# Substitutions in a minibinder against NuoE

The target is the bacterial NADH-quinone oxidoreductase subunit NuoE.

Target sequence: MGISQPTKAPEIIRERDEILSSQINEILELYRGERSELIPILQEVQQRLGYLPEAGLKRIARYIDLPESTVFGVATFYAQFKLVPTGRNMIRVCRGTGCYVRGASQILETLERELGIKAGETTSDLEYTLETVACFGSCALAPVVVVNDRVYGRMTTEKAQKILANKKEK

Starting binder sequence: PSSIEELEEKLRELFEENGLDEEELEFNLEALRSVYYELRTSEEYKGVSTFESYADDYVFVFDFNNKEVTAEPDDQ

Structure prediction before any mutation:
Amino acid sequence: MGISQPTKAPEIIRERDEILSSQINEILELYRGERSELIPILQEVQQRLGYLPEAGLKRIARYIDLPESTVFGVATFYAQFKLVPTGRNMIRVCRGTGCYVRGASQILETLERELGIKAGETTSDLEYTLETVACFGSCALAPVVVVNDRVYGRMTTEKAQKILANKKEK
Amino acid sequence: PSSIEELEEKLRELFEENGLDEEELEFNLEALRSVYYELRTSEEYKGVSTFESYADDYVFVFDFNNKEVTAEPDDQ
């Protein structure tokens, strides 16, 4: 039943929470605490932290006097907001029609299985974030996967697995 | 002048050196131009500097920053 990962380093989690709490409080000091400031506050938090921590959303809810469910609802409704930190490696699989027809869905499924996460999630060790992306615009390369700063064209499940194996050596 | 002209010429040389088919050359040139265009116009792909494509048993790795193309065997 537990939704939390079995933590490998509880002291690392505590230090992260303390740093995040300090940063959230600094951000909130820029605002009057009005309900109309929810979106601007969320944008500022994400700009500075890279994502919206759960504890931060609860702190924001108290600060502007909104139910936590309302704040979480807004944070999950808009695509611009990320609720998890970005992994050390970003993998983006094109979900465009051309790439889908040429096997991008099988590639995505393989990556989800190998990483133990779904698209939109980050592995518990913070090594990988998996996302989908709209058509890259190059049907000549389909199916396309982007890993960090590199575009891979004509991707296959075997090649995707090799890429993961090479990254583990680092 | 296009900043990808060096990459295009390098790719043509690699195709000649490895005896690769002209139809595959055109496919890879189209891919290179398409990626180059998207990298210059798409905010989502900002920061991407390399890409790879295939012809026969080769992988071609393009590096836009260094203007290099290399050919490597794919799965020996």
């Amino acid at each position: 039943m537990g939704i939390s990962q079995p933590t490998k380093a509880p002291e690392i989690i505590r230090e992260r929470d303390e740093i995040l709490s300090s940063q959230i409080n600094e951000i909130l000091e820029l605002y009057r605490g009005e309900r109309s400031e929810l979106i601007p506050i969320l944008q500022e938090v994400q700009q500075r932290l890279g994502y919206l921590p759960e504890a931060g959303l609860k702190r924001i809810a108290r600060y502007i006097d909104l139910p936590e469910s309302t704040v979480f609802g807004v944070a999950t409704f808009y695509a611009q907001f990320k609720l998890v930190p970005t992994g050390r490696n970003m993998i983006r699989v094109c979900r465009g029609t051309g790439c889908y027809v040429r096997g991008a869905s099988q590639i995505l499924e393989t990556l989800e299985r190998e990483l133990g996460i779904k698209a939109g999630e980050t592995t518990s060790d913070l090594e990988y974030t998996l996302e989908t992306v709209a058509c890259f615009g190059s049907c000549a390369l389909a199916p396309v996967v982007v890993v960090n700063d590199r575009v891979y064209g004509r991707m296959t499940t075997e090649k995707a697995q090799k890429i993961l194996a090479n990254k583990k050596e680092k | 002048p296009s900043s990808i002209e060096e990459l295009e010429e390098k790719l043509r040389e690699l195709f000649e050196e490895n005896g690769l088919d002209e139809e595959e050359l055109e496919f890879n040139l189209e891919a290179l131009r398409s990626v180059y265009y998207e990298l210059r116009t798409s905010e989502e792909y900002k920061g991407v500097s390399t890409f790879e494509s295939y012809a026969d048993d080769y992988v071609f790795v393009f590096d836009f920053n260094n203007k290099e193309v290399t050919a490597e065997p794919d799965d020996q």

All structures and binding changes are computed rather than measured, reflecting how a structure prediction model judges each variant's interface.

## V35A/A55W

The first variant, V35A/A55W, is predicted to impair binding. In the binder's second helix, V35 rests against target F136 and L141, while A55, in the first strand, has no lasting contact. The variant cannot be placed reliably on the target. Alanine may cover the hydrophobic patch too poorly, or tryptophan may be hard to accommodate. The starting design is kept.

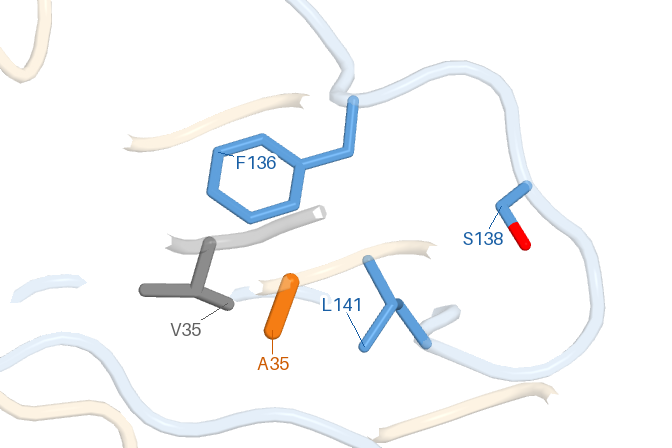
V35A is shown with target F136, S138 and L141, with the old side chain gray, the new one orange and target residues blue. Here and below, any dashes link polar atoms that lie close in one sampled model; the discussion ignores those that don't recur across predictions.

## F27E/Y54P

With F27E/Y54P, the modelled interaction gets stronger. Binder helix position 27 trades packing against target A140 for a salt bridge to R154. In the strand, Y54 lay against target R154 and K159, whereas proline packs against R154 alone. Pairing an acid with this arginine plausibly helps, though neither substitution is tested separately. Both are carried forward.

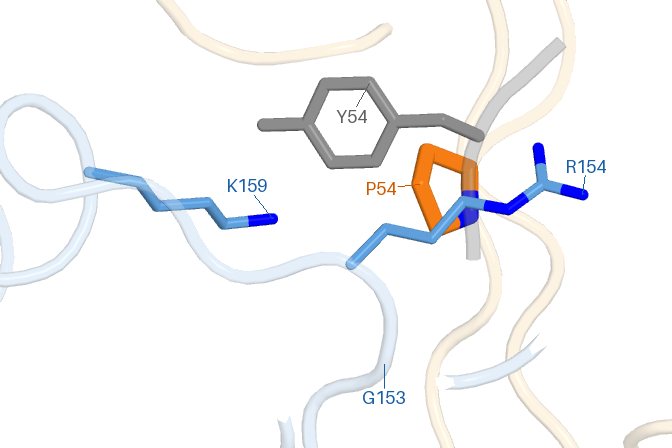
Y54P is shown with target G153, R154 and K159.

## E44L/T50H

E44L/T50H is predicted to improve binding further. In the binder's loop, L44 keeps a backbone hydrogen bond to target R92 but gives up glutamate's salt bridge to R95 and its contacts with A134. H50, like threonine, makes backbone hydrogen bonds with target D149 and V151 and lies against R150. These contacts do not explain the gain. The variant becomes the best design so far.

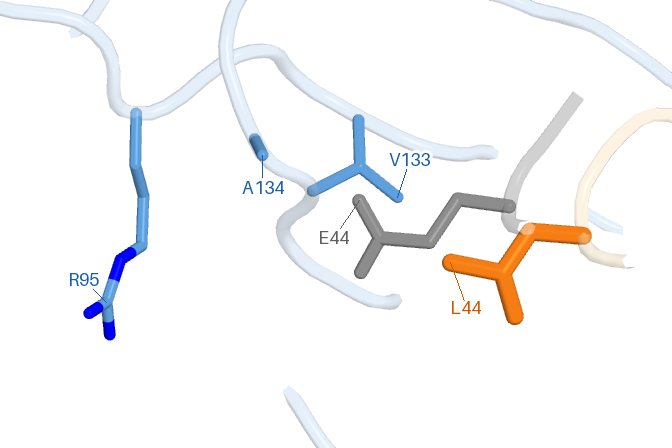
E44L appears beside target R95, V133 and A134.

## S49M

The modelled interaction gets much weaker with S49M, which is discarded. The binder's serine, just before the first strand, hydrogen-bonds to target D149 through both backbone and side chain. Methionine leaves the binding arrangement uncertain. It cannot replace the hydroxyl's bond, and its long nonpolar side chain may suit this polar site poorly.

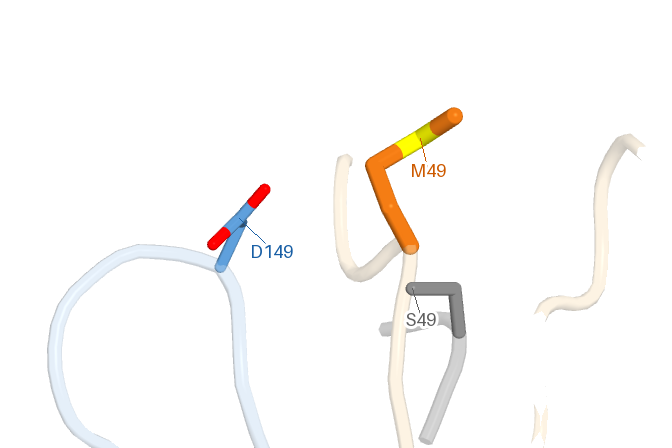
S49M is shown with target D149.

## S53M

S53M strengthens the modelled interaction. Serine at this binder strand position makes no consistent contact, whereas methionine reaches target L141 and R154. Its flexible, nonpolar side chain probably helps by covering the leucine and the hydrocarbon part of the arginine. Made alone, this substitution can take the credit, and it joins the best design so far.

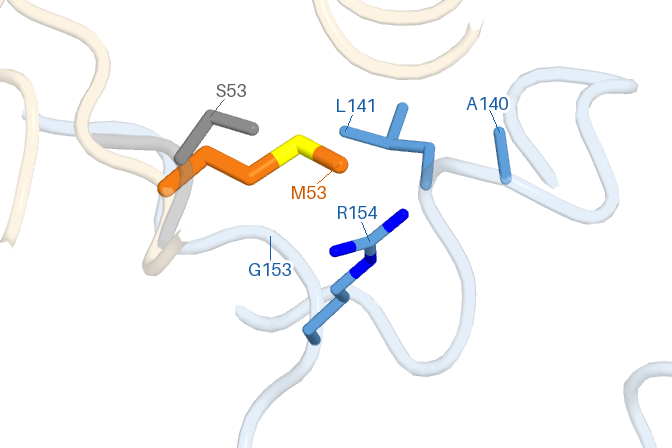
S53M appears with target A140, L141, G153 and R154.

## F51Q

F51Q is predicted to impair binding severely. From the binder's strand, F51 presses against target L141 and V151. Glutamine only grazes them, the binder shifts, and its Q76 loses a backbone hydrogen bond to target K162. A polar amide seems a poor partner for these aliphatic side chains, so F51 stays.

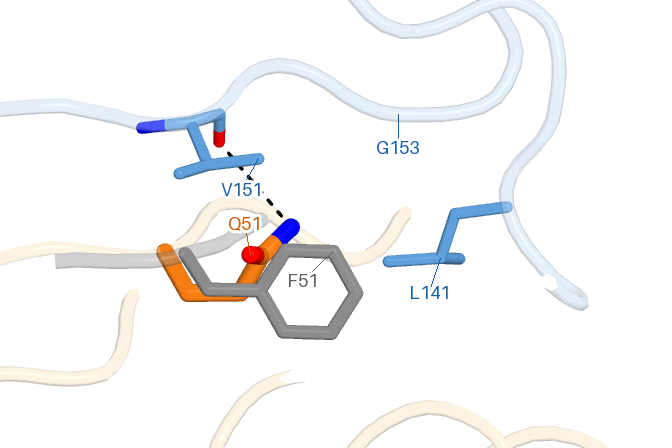
F51Q is shown with target L141, V151 and G153.

## E24D/E38M

Predicted binding is about the same with E24D/E38M. Neither acid at binder helix position 24 engages the target consistently. Further along that helix, M38 meets target V144 and V151 in place of F136, and binder Y45 also loses its packing against F136. The gains and losses may offset each other. Neither substitution is kept.

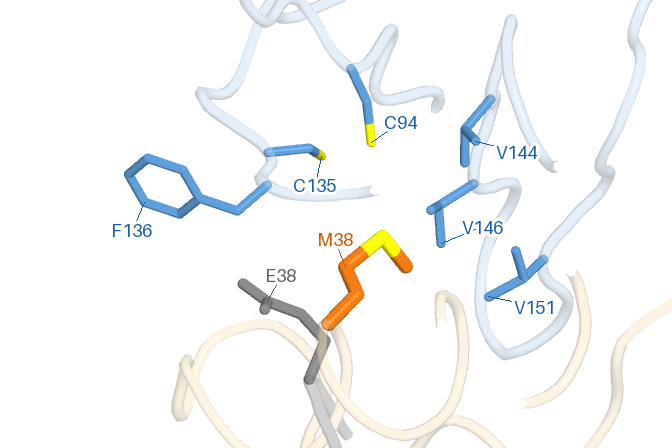
E38M appears with target C94, C135, F136, V144, V146 and V151.

## F51D

With F51D, the modelled interaction becomes far weaker. Phenylalanine covers target L141 and V151, but the aspartate variant finds no dependable placement. Burying a charge against these residues would cost it favorable contact with water, which, together with F51Q, suggests that this position needs a nonpolar side chain. F51 is retained.

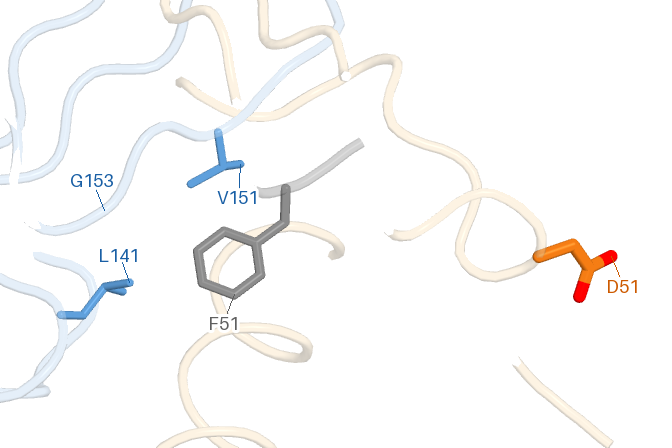
The F51D variant is laid onto the earlier design's pose, with target L141, V151 and G153.

## K46R/V48I

K46R/V48I leaves the modelled interaction essentially unchanged. Binder loop position 46 has no stable target partner as either lysine or arginine. I48 keeps valine's contact with target D149 and adds V151, while binder M53 gains packing against target A140. Extra contacts need not bring a predicted benefit, and the pair is set aside.

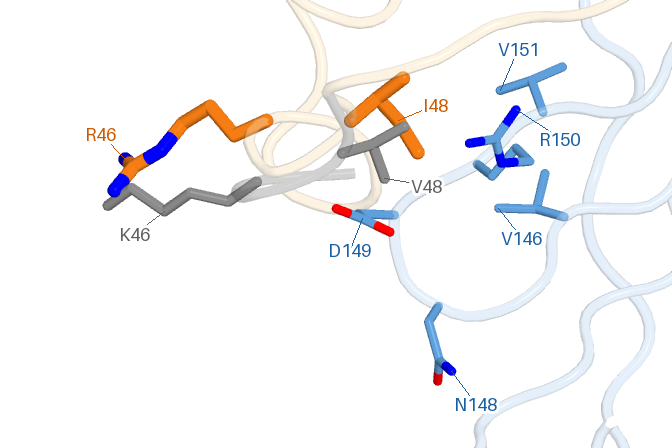
V48I and K46R are shown with target V146, N148, D149, R150 and V151.

## G47N/F51L

G47N/F51L has little effect on predicted binding. Binder loop position 47 only brushes target D149 before and after. L51 holds on to target V151 but loses L141. Meanwhile, target R154 loses its contacts with binder E27 and M53 and gains a hydrogen bond from binder N28. Leucine apparently preserves enough hydrophobic packing, but the best design so far is unchanged.

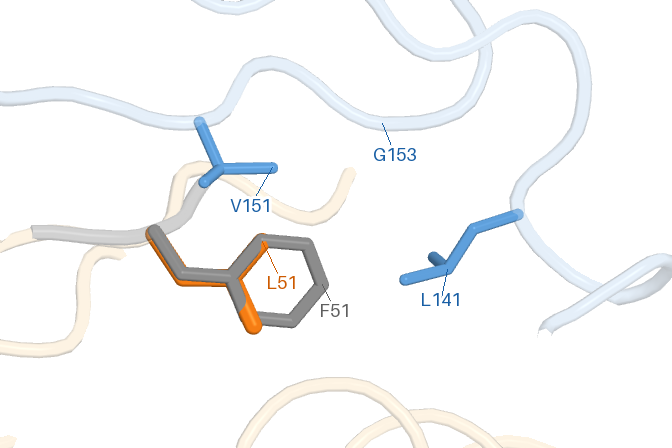
F51L appears with target L141, V151 and G153.

## E30M/G47Y

The modelled interaction gets weaker with E30M/G47Y. In the binder's helix, E30 lightly touches target S138 and A140, and methionine loses even that. Y47, like glycine, only skims target D149. Binder V48 and M53 actually gain packing, against target V151 and G153 respectively, so the contacts offer no clear explanation. Both substitutions are dropped.

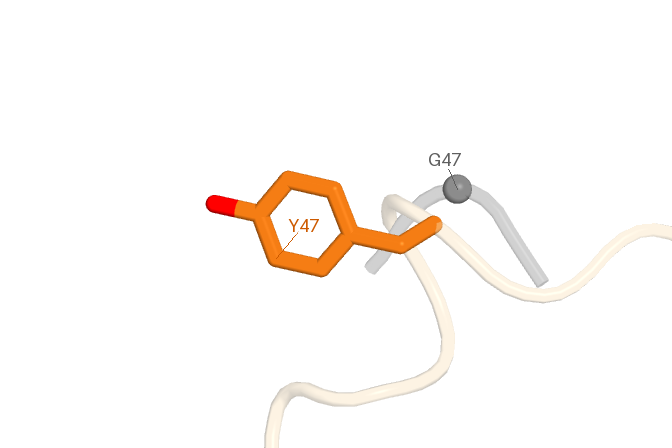
G47Y is shown with no target residue near enough to be drawn.

## E38H/S49Q

For E38H/S49Q, predicted binding holds roughly steady. Binder H38 lies against target F136 as glutamate did. Q49 keeps the backbone hydrogen bond with target D149 but loses the side-chain one, while binder S34 gains a bond to the backbone of target F136. Serine's hydroxyl therefore seems dispensable in this combination, and its loss alone may not explain S49M. The variant is not adopted.

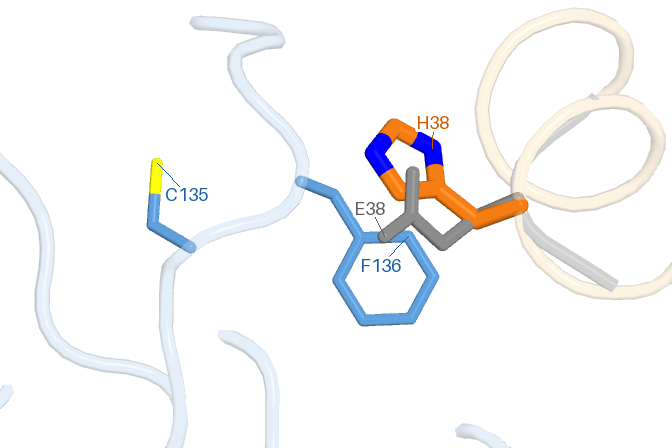
E38H is shown with target C135 and F136.

## V48L/E52R

V48L/E52R is predicted to impair binding greatly. Binder V48 rests on target D149, while E52, in the strand, forms salt bridges with target R150 and K159 and lies against Y152. After the substitutions, no reliable complex emerges. Placing arginine between two positive residues is the likelier cause, although a contribution from V48L cannot be excluded. Neither is carried forward.

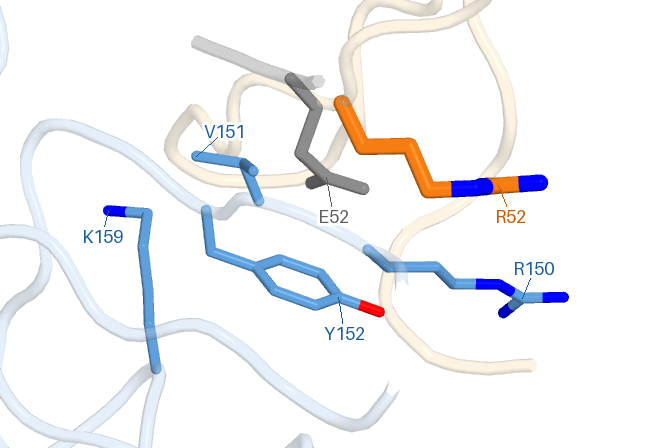
E52R appears with target R150, V151, Y152 and K159.

## M53Q/V61D

M53Q/V61D sharply weakens the modelled interaction and is discarded. Binder M53 sits against target L141 and R154, and V61, in the second strand, just reaches target R150. The variant's placement is uncertain. Glutamine may sacrifice methionine's packing, but earlier designs managed with serine there, so aspartate may also contribute, perhaps by unsettling the binder's own sheet.

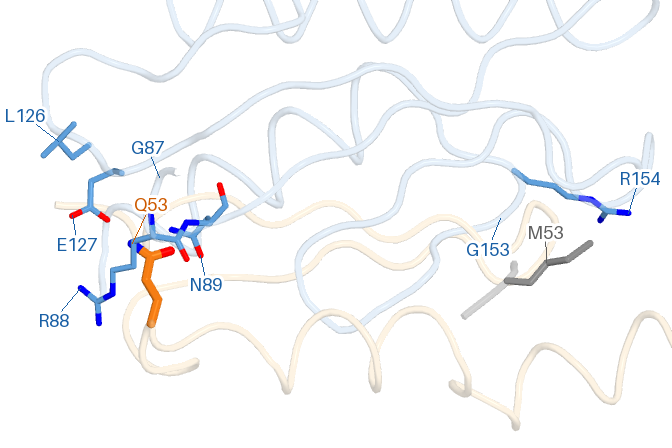
M53Q is laid onto the earlier design's pose, with target G87, R88, N89, L126, E127, G153 and R154.

## F51L

On its own, F51L makes no appreciable difference to predicted binding. Leucine again touches target V151 but not L141. Binder V35 moves its packing from target L141 and V151 to F136, and a hydrogen bond from binder N28 again replaces E27's salt bridge to target R154. Hydrophobic character seems to matter more at position 51 than an aromatic ring. With nothing gained, F51 stays.

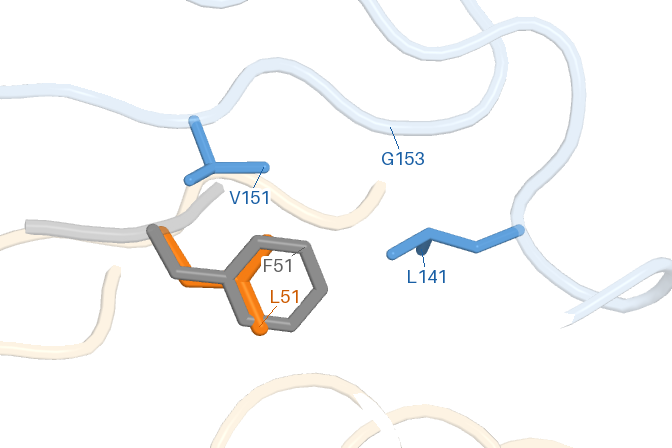
F51L is shown with target L141, V151 and G153.

## The resulting design

The overall best design carries F27E/E44L/T50H/S53M/Y54P. Its interface is modelled with confidence, and its predicted binding is far stronger than that of the starting design.

Final binder sequence: PSSIEELEEKLRELFEENGLDEEELEENLEALRSVYYELRTSELYKGVSHFEMPADDYVFVFDFNNKEVTAEPDDQ

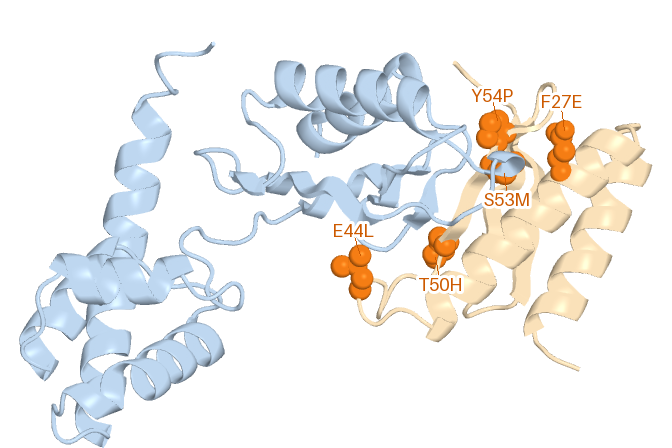
The whole final complex is shown with the target pale blue, the binder pale orange and the side chains that differ from the start as orange spheres.

## What this target wants from a binder

The predictions favor a binder whose residues 49 to 52 pair through their backbone with target D149, V151 and G153. Nonpolar side chains should cover target L141 and V151: phenylalanine or leucine at binder position 51 and methionine at 53, probably supported by V35 from the helix.

The target's basic residues appear to favor acidic partners, with binder E52 bridging target R150 and K159, and binder E27 meeting target R154, though that bridge seems replaceable. Binder E27 and P54 improve predicted binding as a pair, as do L44 and H50, so their individual contributions are unknown. Beside target D149, binder position 49 seems to suit a polar residue, either serine or possibly glutamine.

The predictions argue most directly against glutamine or aspartate at binder position 51 and methionine at 49. Reversing the charge at 52 also looks risky, although that evidence comes from a paired substitution, as does the case against V35A/A55W, E30M/G47Y and M53Q/V61D.